The starting design is an antibody Fv modelled against a thioredoxin-like fold domain-containing protein from the Terrabacteria group. All structures and outcomes here are computed rather than measured, each effect coming from a comparison of predicted interfaces.

Target sequence: MNIKLVQKIKLDGNSCRKSAKVLNELKELNLLDKIDEIIAADERQQSDSKGFDLAKKYNVSSAPFFIVEKEGTTKIYTAYYRFMKDVFNIIVSEEDEISEMMAQNPELDYI

Starting design: VH: QVQLVQSGAEVKKPGASVKVSCKGSGYTFTRYYVHWVRQAPGQRLEWIGEIIPNLGLAYYNQKFKGRVTLTVDISASTAYMELSSLRSEDTAVYYCARKPARIGLNEGMDVWGQGTLVTVSS VL: DVVMTQSPLSLPVTPGEPASISCRSSQSLFSFFDFDLLNWYLQKPGQSPQLLIYGASNRFSGVPDRFSGSGSGTDFTLKISRVEAEDVGVYYCMQDYDDPPTFGQGTKVEIK

Co-folded model of the target and the binder:
Amino acid sequence: MNIKLVQKIKLDGNSCRKSAKVLNELKELNLLDKIDEIIAADERQQSDSKGFDLAKKYNVSSAPFFIVEKEGTTKIYTAYYRFMKDVFNIIVSEEDEISEMMAQNPELDYI
Amino acid sequence: QVQLVQSGAEVKKPGASVKVSCKGSGYTFTRYYVHWVRQAPGQRLEWIGEIIPNLGLAYYNQKFKGRVTLTVDISASTAYMELSSLRSEDTAVYYCARKPARIGLNEGMDVWGQGTLVTVSS
Amino acid sequence: DVVMTQSPLSLPVTPGEPASISCRSSQSLFSFFDFDLLNWYLQKPGQSPQLLIYGASNRFSGVPDRFSGSGSGTDFTLKISRVEAEDVGVYYCMQDYDDPPTFGQGTKVEIK
């Protein structure tokens, strides 16, 4: 299984806020290393960037999005929660909030 | 207890700079974005920018780009906003606020600092 | 910038009476994350803003159930089923969908 993340790079050279937030969450969940390739849709390069080429190829009008290749098939994810559920079996929920609360309060009884 | 504590009020002359600190306590600092918002007397809230501590990335309202710099000191759990080339219209209360770095939860800015009055007078 | 328009700007109420505040955005706030990036804040006199509602309809922890948010796309509503004296202040909607995030003008709720 190969996972690509297409992110938008703005004219100032930084990730757009939405792409940056996806990268930040994947890093916090220790899933960033599960992403095989991070590809730029770079506004500084206009239509010459690989990310814009892939967006055109798959008829995607927005970034970020994911490309998942498995056993000769390709699936495109333009919905973050659907990608997280289908690929990582992660449902963003109260469980993530509870885990963060426990990290913030080491005196909590985890049993 | 979770809190954000800001540095004290400042009086500045036009053309000067101000640096406001925002110390977080009672939580894991890197698990939250830090936002900066200001409110001039009698005016609506106005977003200044956001910093993502884990990535070291700051995002600015274009209105302030070139005059505002957001930084963090993770080891001190402290965010900073520096605003340069001050004008009288920059007189406002400046707030920091945290926002959970959990896309799925999207809880908004759940804890705010007490505010820092910056007065710019000639 | 996305313009957030609140109505009414001033809302005098009698305690125990319902209240309703409208917020309209100049473009849809429905996100890649499959929810509207619309929040509601209350700023009580002399205080910092406090979060009431996130994602258009989710009550923040500790917010009384007399507060409810609804709407989608461009039209959003905050309702208070029975206004209490402690509910006075200025209510702001805020979008975090497009850069820069922007606030509405505020709706001042006060006891008449």
């Amino acid at each position: 299984m190969n996972i690509k993340l297409v992110q938008k790079i703005k004219l100032d050279g930084n990730s757009c806020r939405k792409s940056a937030k996806v990268l930040n969450e994947l890093k916090e969940l220790n899933l960033l290393d599960k992403i095989d390739e991070i590809i730029a849709a770079d506004e500084r390069q206009q239509s010459d960037s690989k990310g814009f080429d892939l967006a055109k190829k798959y008829n995607v009008s927005s970034a970020p999005f994911f490309i998942v290749e498995k056993e000769g098939t390709t699936k495109i994810y333009t919905a973050y929660y659907r990608f997280m559920k289908d690929v990582f079996n992660i449902i963003v929920s109260e469980e993530d909030e509870i885990s963060e609360m426990m990290a913030q309060n080491p005196e909590l009884d985890y049993i | 207890q979770v809190q954000l504590v800001q540095s004290g009020a400042e009086v500045k002359k036009p053309g000067a700079s101000v640096k406001v600190s925002c110390k977080g306590s009672g939580y894991t600092f890197t698990r939250y974005y830090v936002h900066w918002v200001r409110q001039a007397p009698g005016q609506r809230l106005e977003w200044i920018g956001e910093i993502i501590p884990n990535l070291g990335l700051a995002y600015y309202n274009q209105k302030f780009k070139g005059r505002v710099t957001l930084t963090v000191d993770i080891s001190a759990s402290t965010a900073y906003m520096e605003l340069s080339s001050l004008r009288s219209e920059d007189t406002a209360v400046y707030y920091c606020a945290r926002k959970p770095a959990r896309i799925g939860l999207n809880e908004g800015m759940d804890v705010w600092g007490q505010g820092t009055l910056v007065t710019v007078s000639s | 910038d996305v313009v957030m328009t609140q109505s009414p700007l001033s809302l005098p109420v009698t305690p125990g009476e319902p209240a309703s505040i409208s917020c309209r955005s100049s473009q849809s706030l429905f996100s890649f994350f499959d929810f509207d990036l619309l929040n509601w804040y209350l700023q009580k006199p002399g205080q910092s803003p406090q979060l009431l509602i996130y994602g258009a309809s989710n009550r923040f922890s500790g917010v009384p159930d007399r507060f409810s948010g609804s709407g989608s796309g461009t039209d959003f509503t905050l309702k208070i089923s029975r206004v209490e004296a402690e509910d006075v202040g200025v209510y702001y909607c805020m979008q975090d969908y497009d850069d820069p995030p922007t606030f509405g003008q505020g709706t001042k709720v006060e006891i008449k």

Numbering is sequential along each chain. Binder residues are marked heavy or light, and all others belong to the target.

The Fv sits mainly on two neighbouring target surfaces. On the first, a helix, R17 and K21 form salt bridges with heavy E50 and light D96, and R17 also pairs with light D99. On the second, around A79 and Y80, rest light F32, light F33 and light D34 of CDR-L1. Heavy I103 of CDR-H3 spans both surfaces, contacting K21, V22, E25 and Y80.

### Mutant 1: light 34

Following light D34→E, the target is predicted to be bound about as well as by the starting design, which remains the running best. The aspartate contacts only A79, whereas the longer glutamate also reaches Y81 and forms a salt bridge with R82. However, the pose shifts and heavy K65 loses its salt bridge to D12, which may offset the gain.

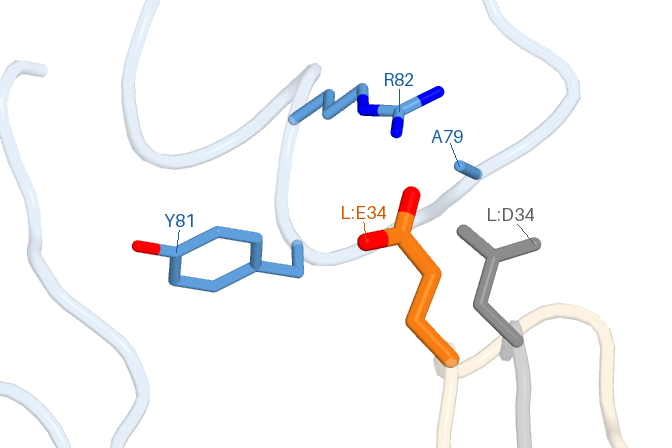
Light D34→E beside target A79, Y81 and R82, with the old side chain gray, the new one orange and target residues blue. Dashes in these pictures mark polar contacts in a single prediction; only those that persist from model to model count as bonds in the text.

### Mutant 2: heavy 31 and 105, light 32 and 99

Heavy R31→I / heavy L105→K / light F32→Y / light D99→T leaves the predicted stability of the complex essentially unchanged and is not retained. In a shifted pose, heavy I31 grazes E28, heavy K105 loses the leucine's contact with E97, and light Y32 exchanges P64 and Y80 for A103. Light T99 holds R17 by a hydrogen bond instead of a salt bridge. New contacts elsewhere, including heavy I52 with A20, may compensate.

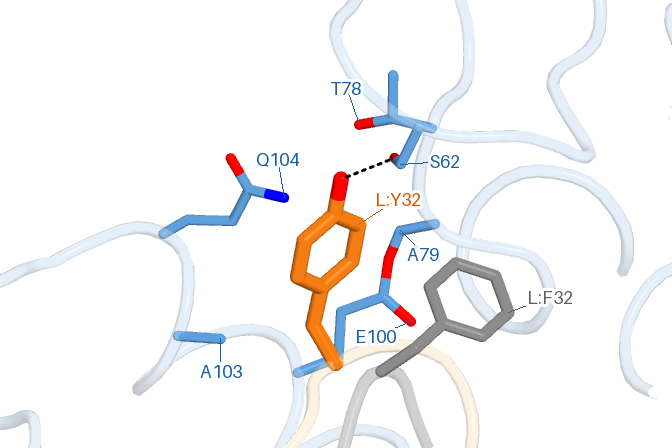
Light F32→Y near target S62, T78, A79, E100, A103 and Q104, with the old binder laid onto the new pose.

### Mutant 3: heavy 104

The heavy G104→L variant is predicted to bind more strongly than the running best, and replaces it. Glycine at this CDR-H3 position only brushes V92, while leucine lies against Y80, Y81 and M84. Covering these largely nonpolar side chains probably explains the gain. Elsewhere, heavy I52 gains contact with A20 and heavy K65 loses its salt bridge.

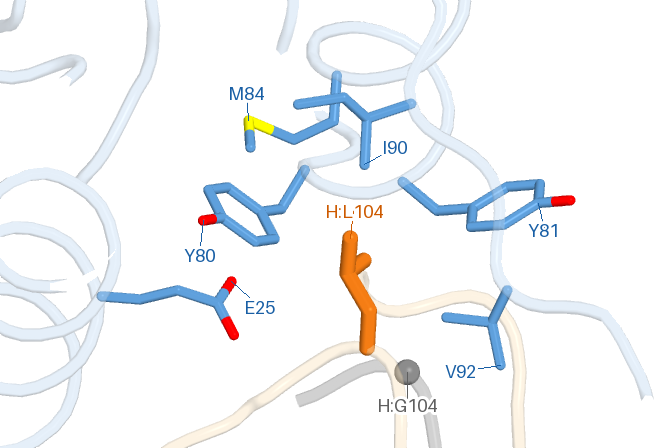
Heavy G104→L among target E25, Y80, Y81, M84, I90 and V92.

### Mutant 4: heavy 52

With heavy I52→V, the Fv is expected to bind far less tightly than the running best, so isoleucine stays. This CDR-H2 residue rests on A20 and N24 of the target helix. Valine is one carbon smaller and may fall short of them, but the mutant cannot be placed reliably, so contacts do not explain the size of the loss.

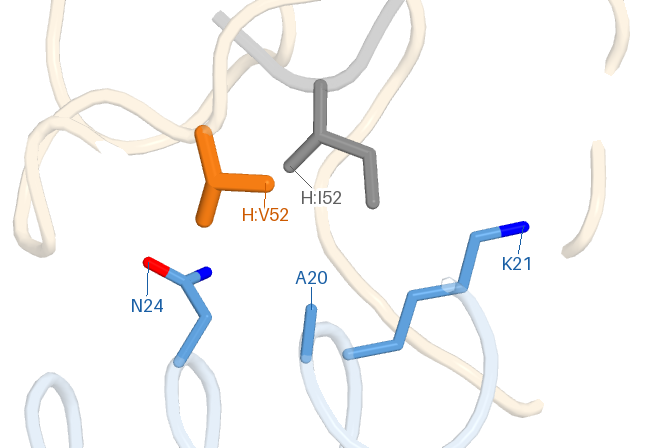
Heavy I52→V beside target A20, K21 and N24.

### Mutant 5: heavy 104

Following heavy L104→F, predicted binding is far worse than for the running best, and leucine is kept. Phenylalanine retains Y80 but trades Y81 and M84 for E25 and I98, as the pose shifts and heavy R102 leaves L29. Since leucine outperforms both glycine and phenylalanine, the site appears to reward nonpolar bulk while accommodating a large, rigid ring poorly.

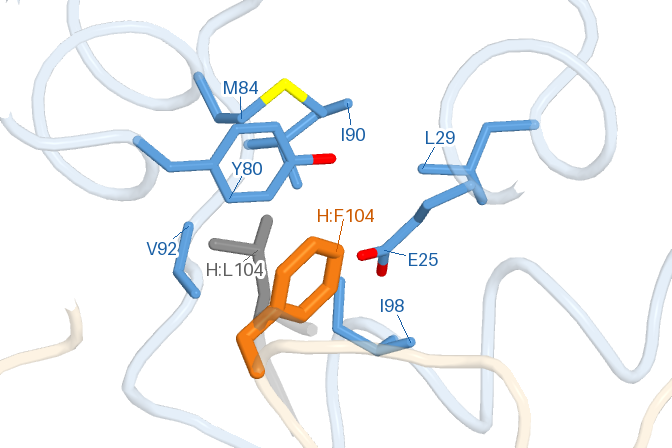
Heavy L104→F among target E25, L29, Y80, M84, I90, V92 and I98.

### Mutant 6: heavy 102

Heavy R102→S stabilizes the modelled complex and joins heavy L104 in the running best. The CDR-H3 arginine lies along E25 and L29 and forms a salt bridge with E25, whereas serine simply hydrogen-bonds to E25. The contacts alone do not explain the improvement, although a short polar side chain may cost less to immobilize and desolvate.

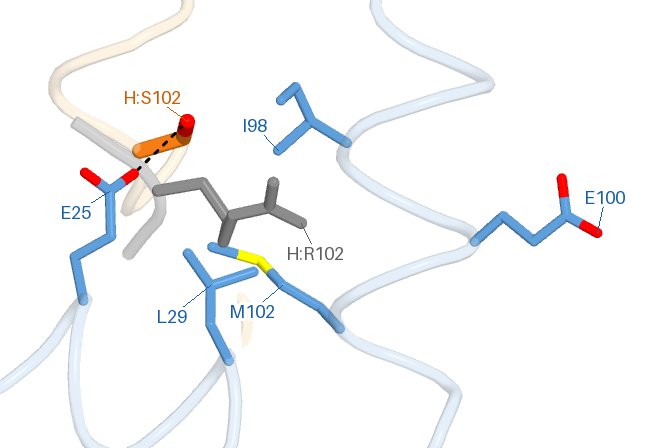
Heavy R102→S near target E25, L29, I98, E100 and M102.

### Mutant 7: heavy 50, 57, 101 and 102

The heavy E50→F / heavy L57→D / heavy A101→H / heavy S102→L variant is computed to bind far less strongly than the running best and is discarded. No dependable binding arrangement emerges. Phenylalanine cannot reproduce the salt bridges from heavy E50 to R17 and K21, nor leucine the serine's hydrogen bond to E25. The other replaced residues touch the target only lightly. Lost polar pairing is a plausible cause, but no mutation is isolated.

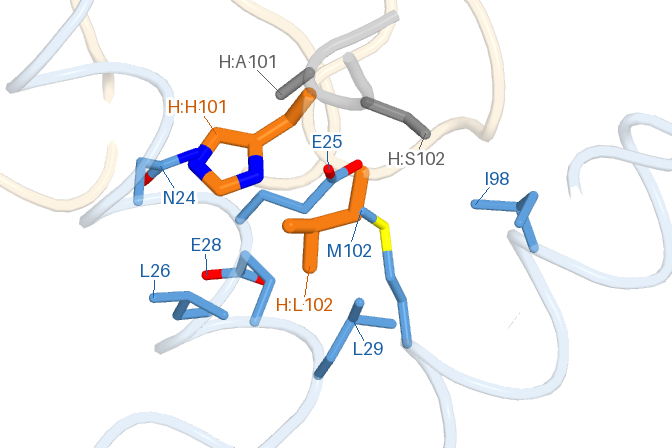
Heavy S102→L / heavy A101→H laid onto the earlier design's pose, near target N24, E25, L26, E28, L29, I98 and M102.

### Mutant 8: light 34

Carrying light D34→E on the current background, the Fv is predicted to bind about as tightly as the running best, which stands. Glutamate keeps A79 and again adds a salt bridge with R82. Such a pair may recover little more than the cost of removing water from its charges.

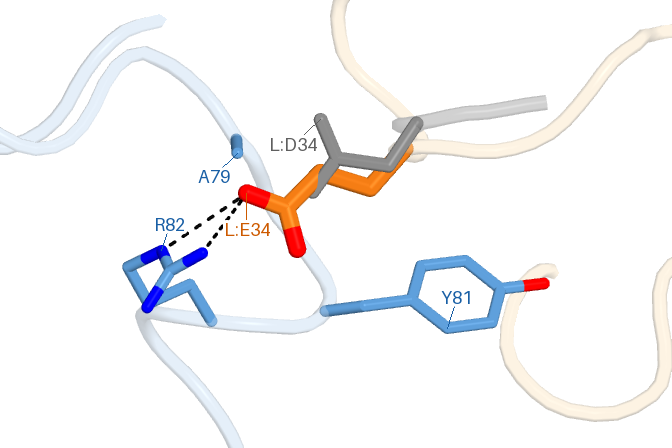
Light D34→E beside target A79, Y81 and R82.

### Mutant 9: heavy 103, 104 and 107, light 101

Following heavy I103→L / heavy L104→G / heavy E107→Y / light P101→V, the target is expected to be bound worse than by the running best, and the set is dropped. Heavy G104 makes backbone hydrogen bonds to Y81 and S93 but surrenders the leucine's packing, including Y80, Y81 and M84. Heavy L103 loses K21, light V101 scarcely reaches R17, and heavy S102 no longer bonds to E25. Heavy Y107 replaces a like-charge approach to E95 with a hydrogen bond. The lost packing probably outweighs the polar gains, consistent with mutant 3, though the individual effects are not separated.

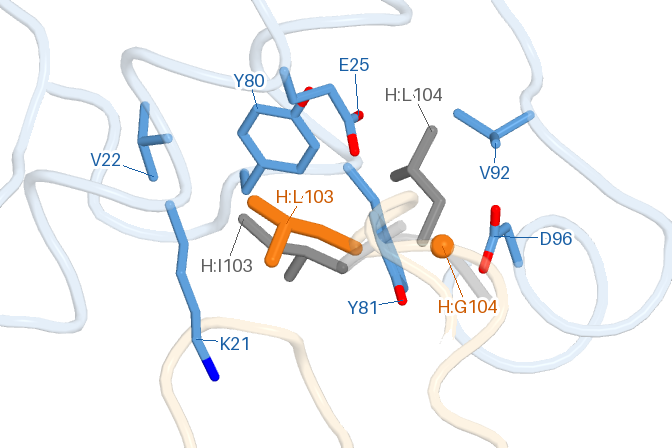
Heavy I103→L / heavy L104→G near target K21, V22, E25, Y80, Y81, V92 and D96, with the old binder laid onto the new pose.

### Mutant 10: light 60

Light F60→A leaves the modelled complex about as stable as before and is not adopted. Neither side chain at this CDR-L2 position makes a persistent target contact, so removing the ring presumably costs the interface little.

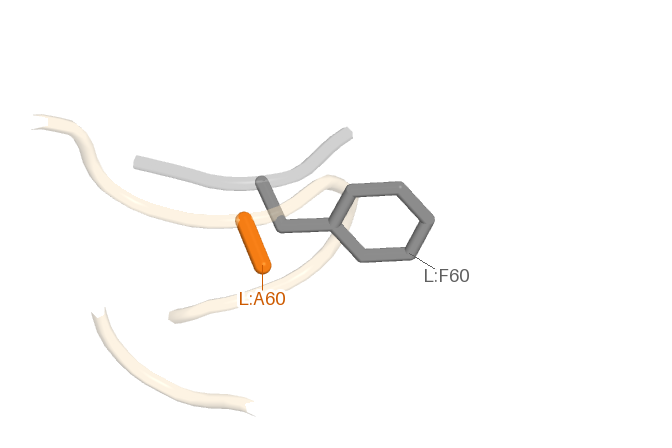
Light F60→A, with no target residue close enough to be drawn.

### Mutant 11: heavy 101

The heavy A101→P variant is predicted to bind less strongly than the running best, so alanine remains. Alanine skims N24, E25 and M102, while proline settles against M102, and heavy Y33 and heavy E50 gain contacts with N24 and R17 respectively. These additions do not account for the decline. Proline restricts the backbone and lacks an amide hydrogen, which may strain CDR-H3.

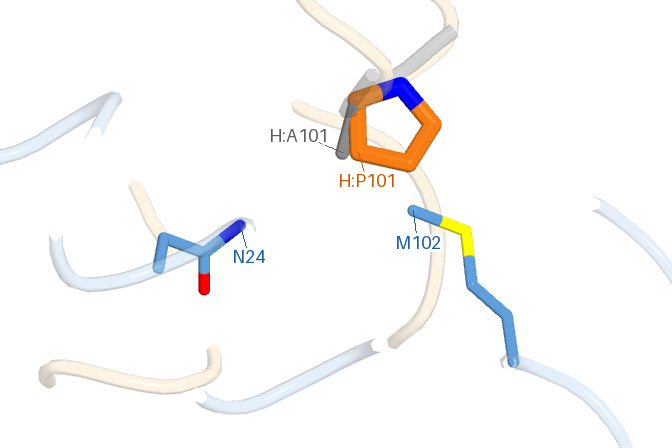
Heavy A101→P beside target N24 and M102.

### Mutant 12: heavy 33 and 103, light 34 and 100

With heavy Y33→F / heavy I103→L / light D34→E / light P100→S, the Fv is predicted to bind more tightly than the running best, and all four mutations are carried forward. Heavy F33 in CDR-H1 still meets K21, and heavy L103 preserves the isoleucine's contacts. Light E34 extends from A79 to Y81 and hydrogen-bonds to the backbone of Y81 and R82. Light S100 in CDR-L3, like the proline, has no lasting target contact.

The pose also shifts. Light F32 gains F66, the backbone of light D98 bonds to R17, and light D99 moves its salt bridge from R17 to K10, while heavy S102 and heavy L104 lose contacts with E25. The gain belongs to the combination and may reflect this reseating, since light D34→E alone changes little and heavy I103→L also occurs in the unfavorable mutant 9.

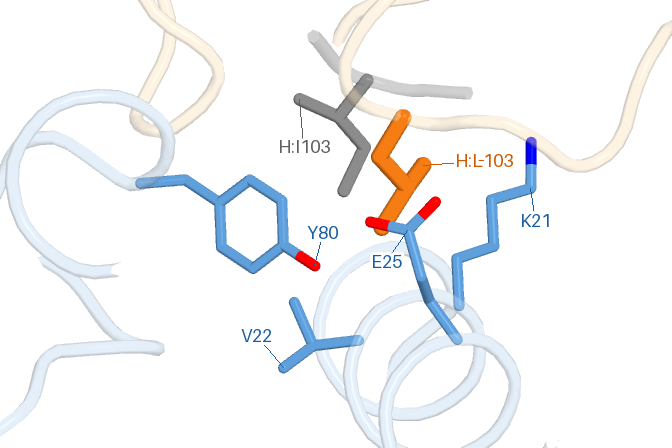
Heavy I103→L among target K21, V22, E25 and Y80.

### Mutant 13: light 60

Following light F60→A on this new background, predicted binding roughly matches the running best, which is retained. The position again lacks a stable target contact with either side chain. Light D99 loses its contact with C16, at no evident cost.

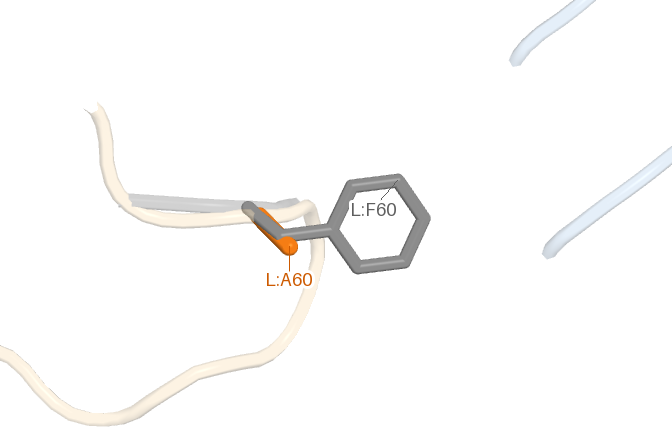
Light F60→A with the old binder laid onto the new pose and no target residue near enough to be drawn.

### Mutant 14: heavy 103, light 32, 57 and 96

Heavy L103→F / light F32→L / light S57→T / light D96→Q greatly destabilizes the predicted complex and is rejected. The mutant has no trustworthy placement, so only the former contacts can guide interpretation. Light F32 nestles among V22, P64, F65, F66, T78, A79 and Y80, a site leucine may underfill. Heavy F103 may crowd the helix, and neutral light Q96 cannot keep the salt bridge to R17. Light S57 has no regular contact to lose. Responsibility cannot be assigned to any one change.

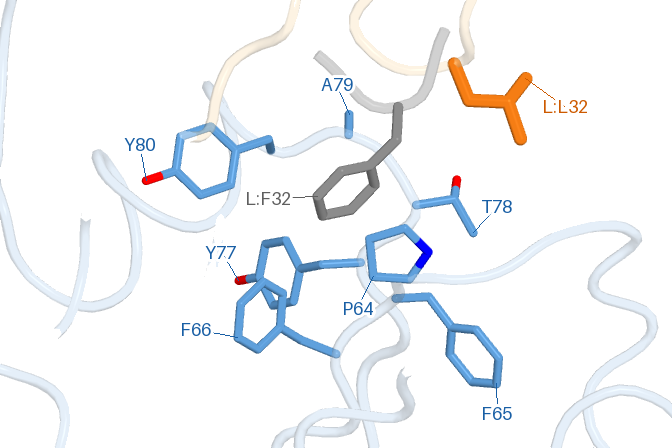
Light F32→L laid onto the earlier design's pose, among target P64, F65, F66, Y77, T78, A79 and Y80.

### Mutant 15: heavy 54

The heavy N54→G variant is computed to bind about as strongly as the running best and is not kept. The CDR-H2 asparagine hydrogen-bonds to E28, whereas glycine bonds through its backbone to K27. One polar contact appears to substitute for the other.

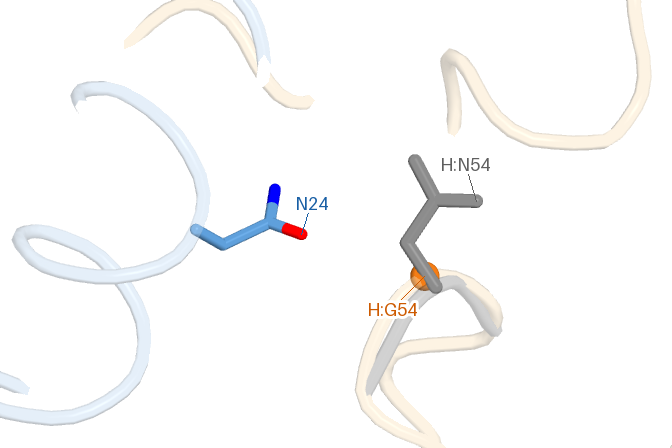
Heavy N54→G near target N24, with the old binder laid onto the new pose.

### The resulting design and the target's preferences

The overall best is mutant 12, which differs from the start by heavy Y33→F / heavy R102→S / heavy I103→L / heavy G104→L / light D34→E / light P100→S. It is predicted to bind far better than the starting design, with moderate confidence in the modelled interface.

Final design: VH: QVQLVQSGAEVKKPGASVKVSCKGSGYTFTRYFVHWVRQAPGQRLEWIGEIIPNLGLAYYNQKFKGRVTLTVDISASTAYMELSSLRSEDTAVYYCARKPASLLLNEGMDVWGQGTLVTVSS VL: DVVMTQSPLSLPVTPGEPASISCRSSQSLFSFFEFDLLNWYLQKPGQSPQLLIYGASNRFSGVPDRFSGSGSGTDFTLKISRVEAEDVGVYYCMQDYDDSPTFGQGTKVEIK

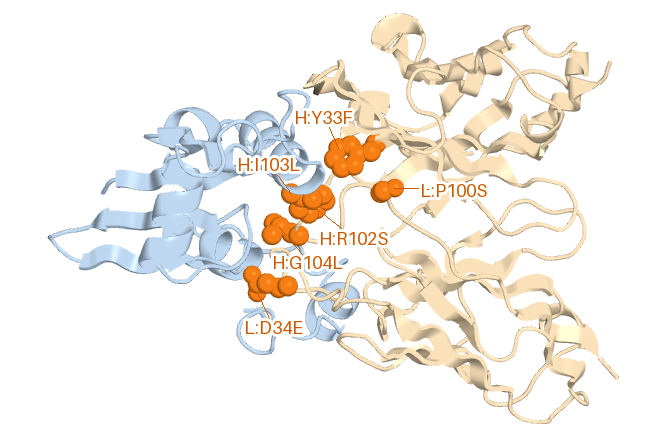
The whole final complex, with the target pale blue, the binder pale orange and side chains that differ from the start as orange spheres.

The predictions favor a nonpolar core around target Y80. The clearest preference is for leucine at heavy 104, against Y80, Y81 and M84. Beside it, the favored designs have leucine or isoleucine at heavy 103 and aromatic rings at light 32 and light 33, although none of these positions is tested alone.

Along the target helix, the predictions favor isoleucine over valine at heavy 52, and small, polar serine over arginine at heavy 102. The best design also meets the basic K10, R17 and K21 with acidic residues at heavy 50, light 96 and light 99. An added salt bridge to R82 brings little by itself, while heavy 54 tolerates glycine and light 60 tolerates alanine.

The predictions argue against glycine or phenylalanine at heavy 104, proline at heavy 101, and combinations that remove the acid at heavy 50 or light 96 while reshaping other contact residues. Overall, they favor side chains whose size and shape fit the site over simply adding contacts.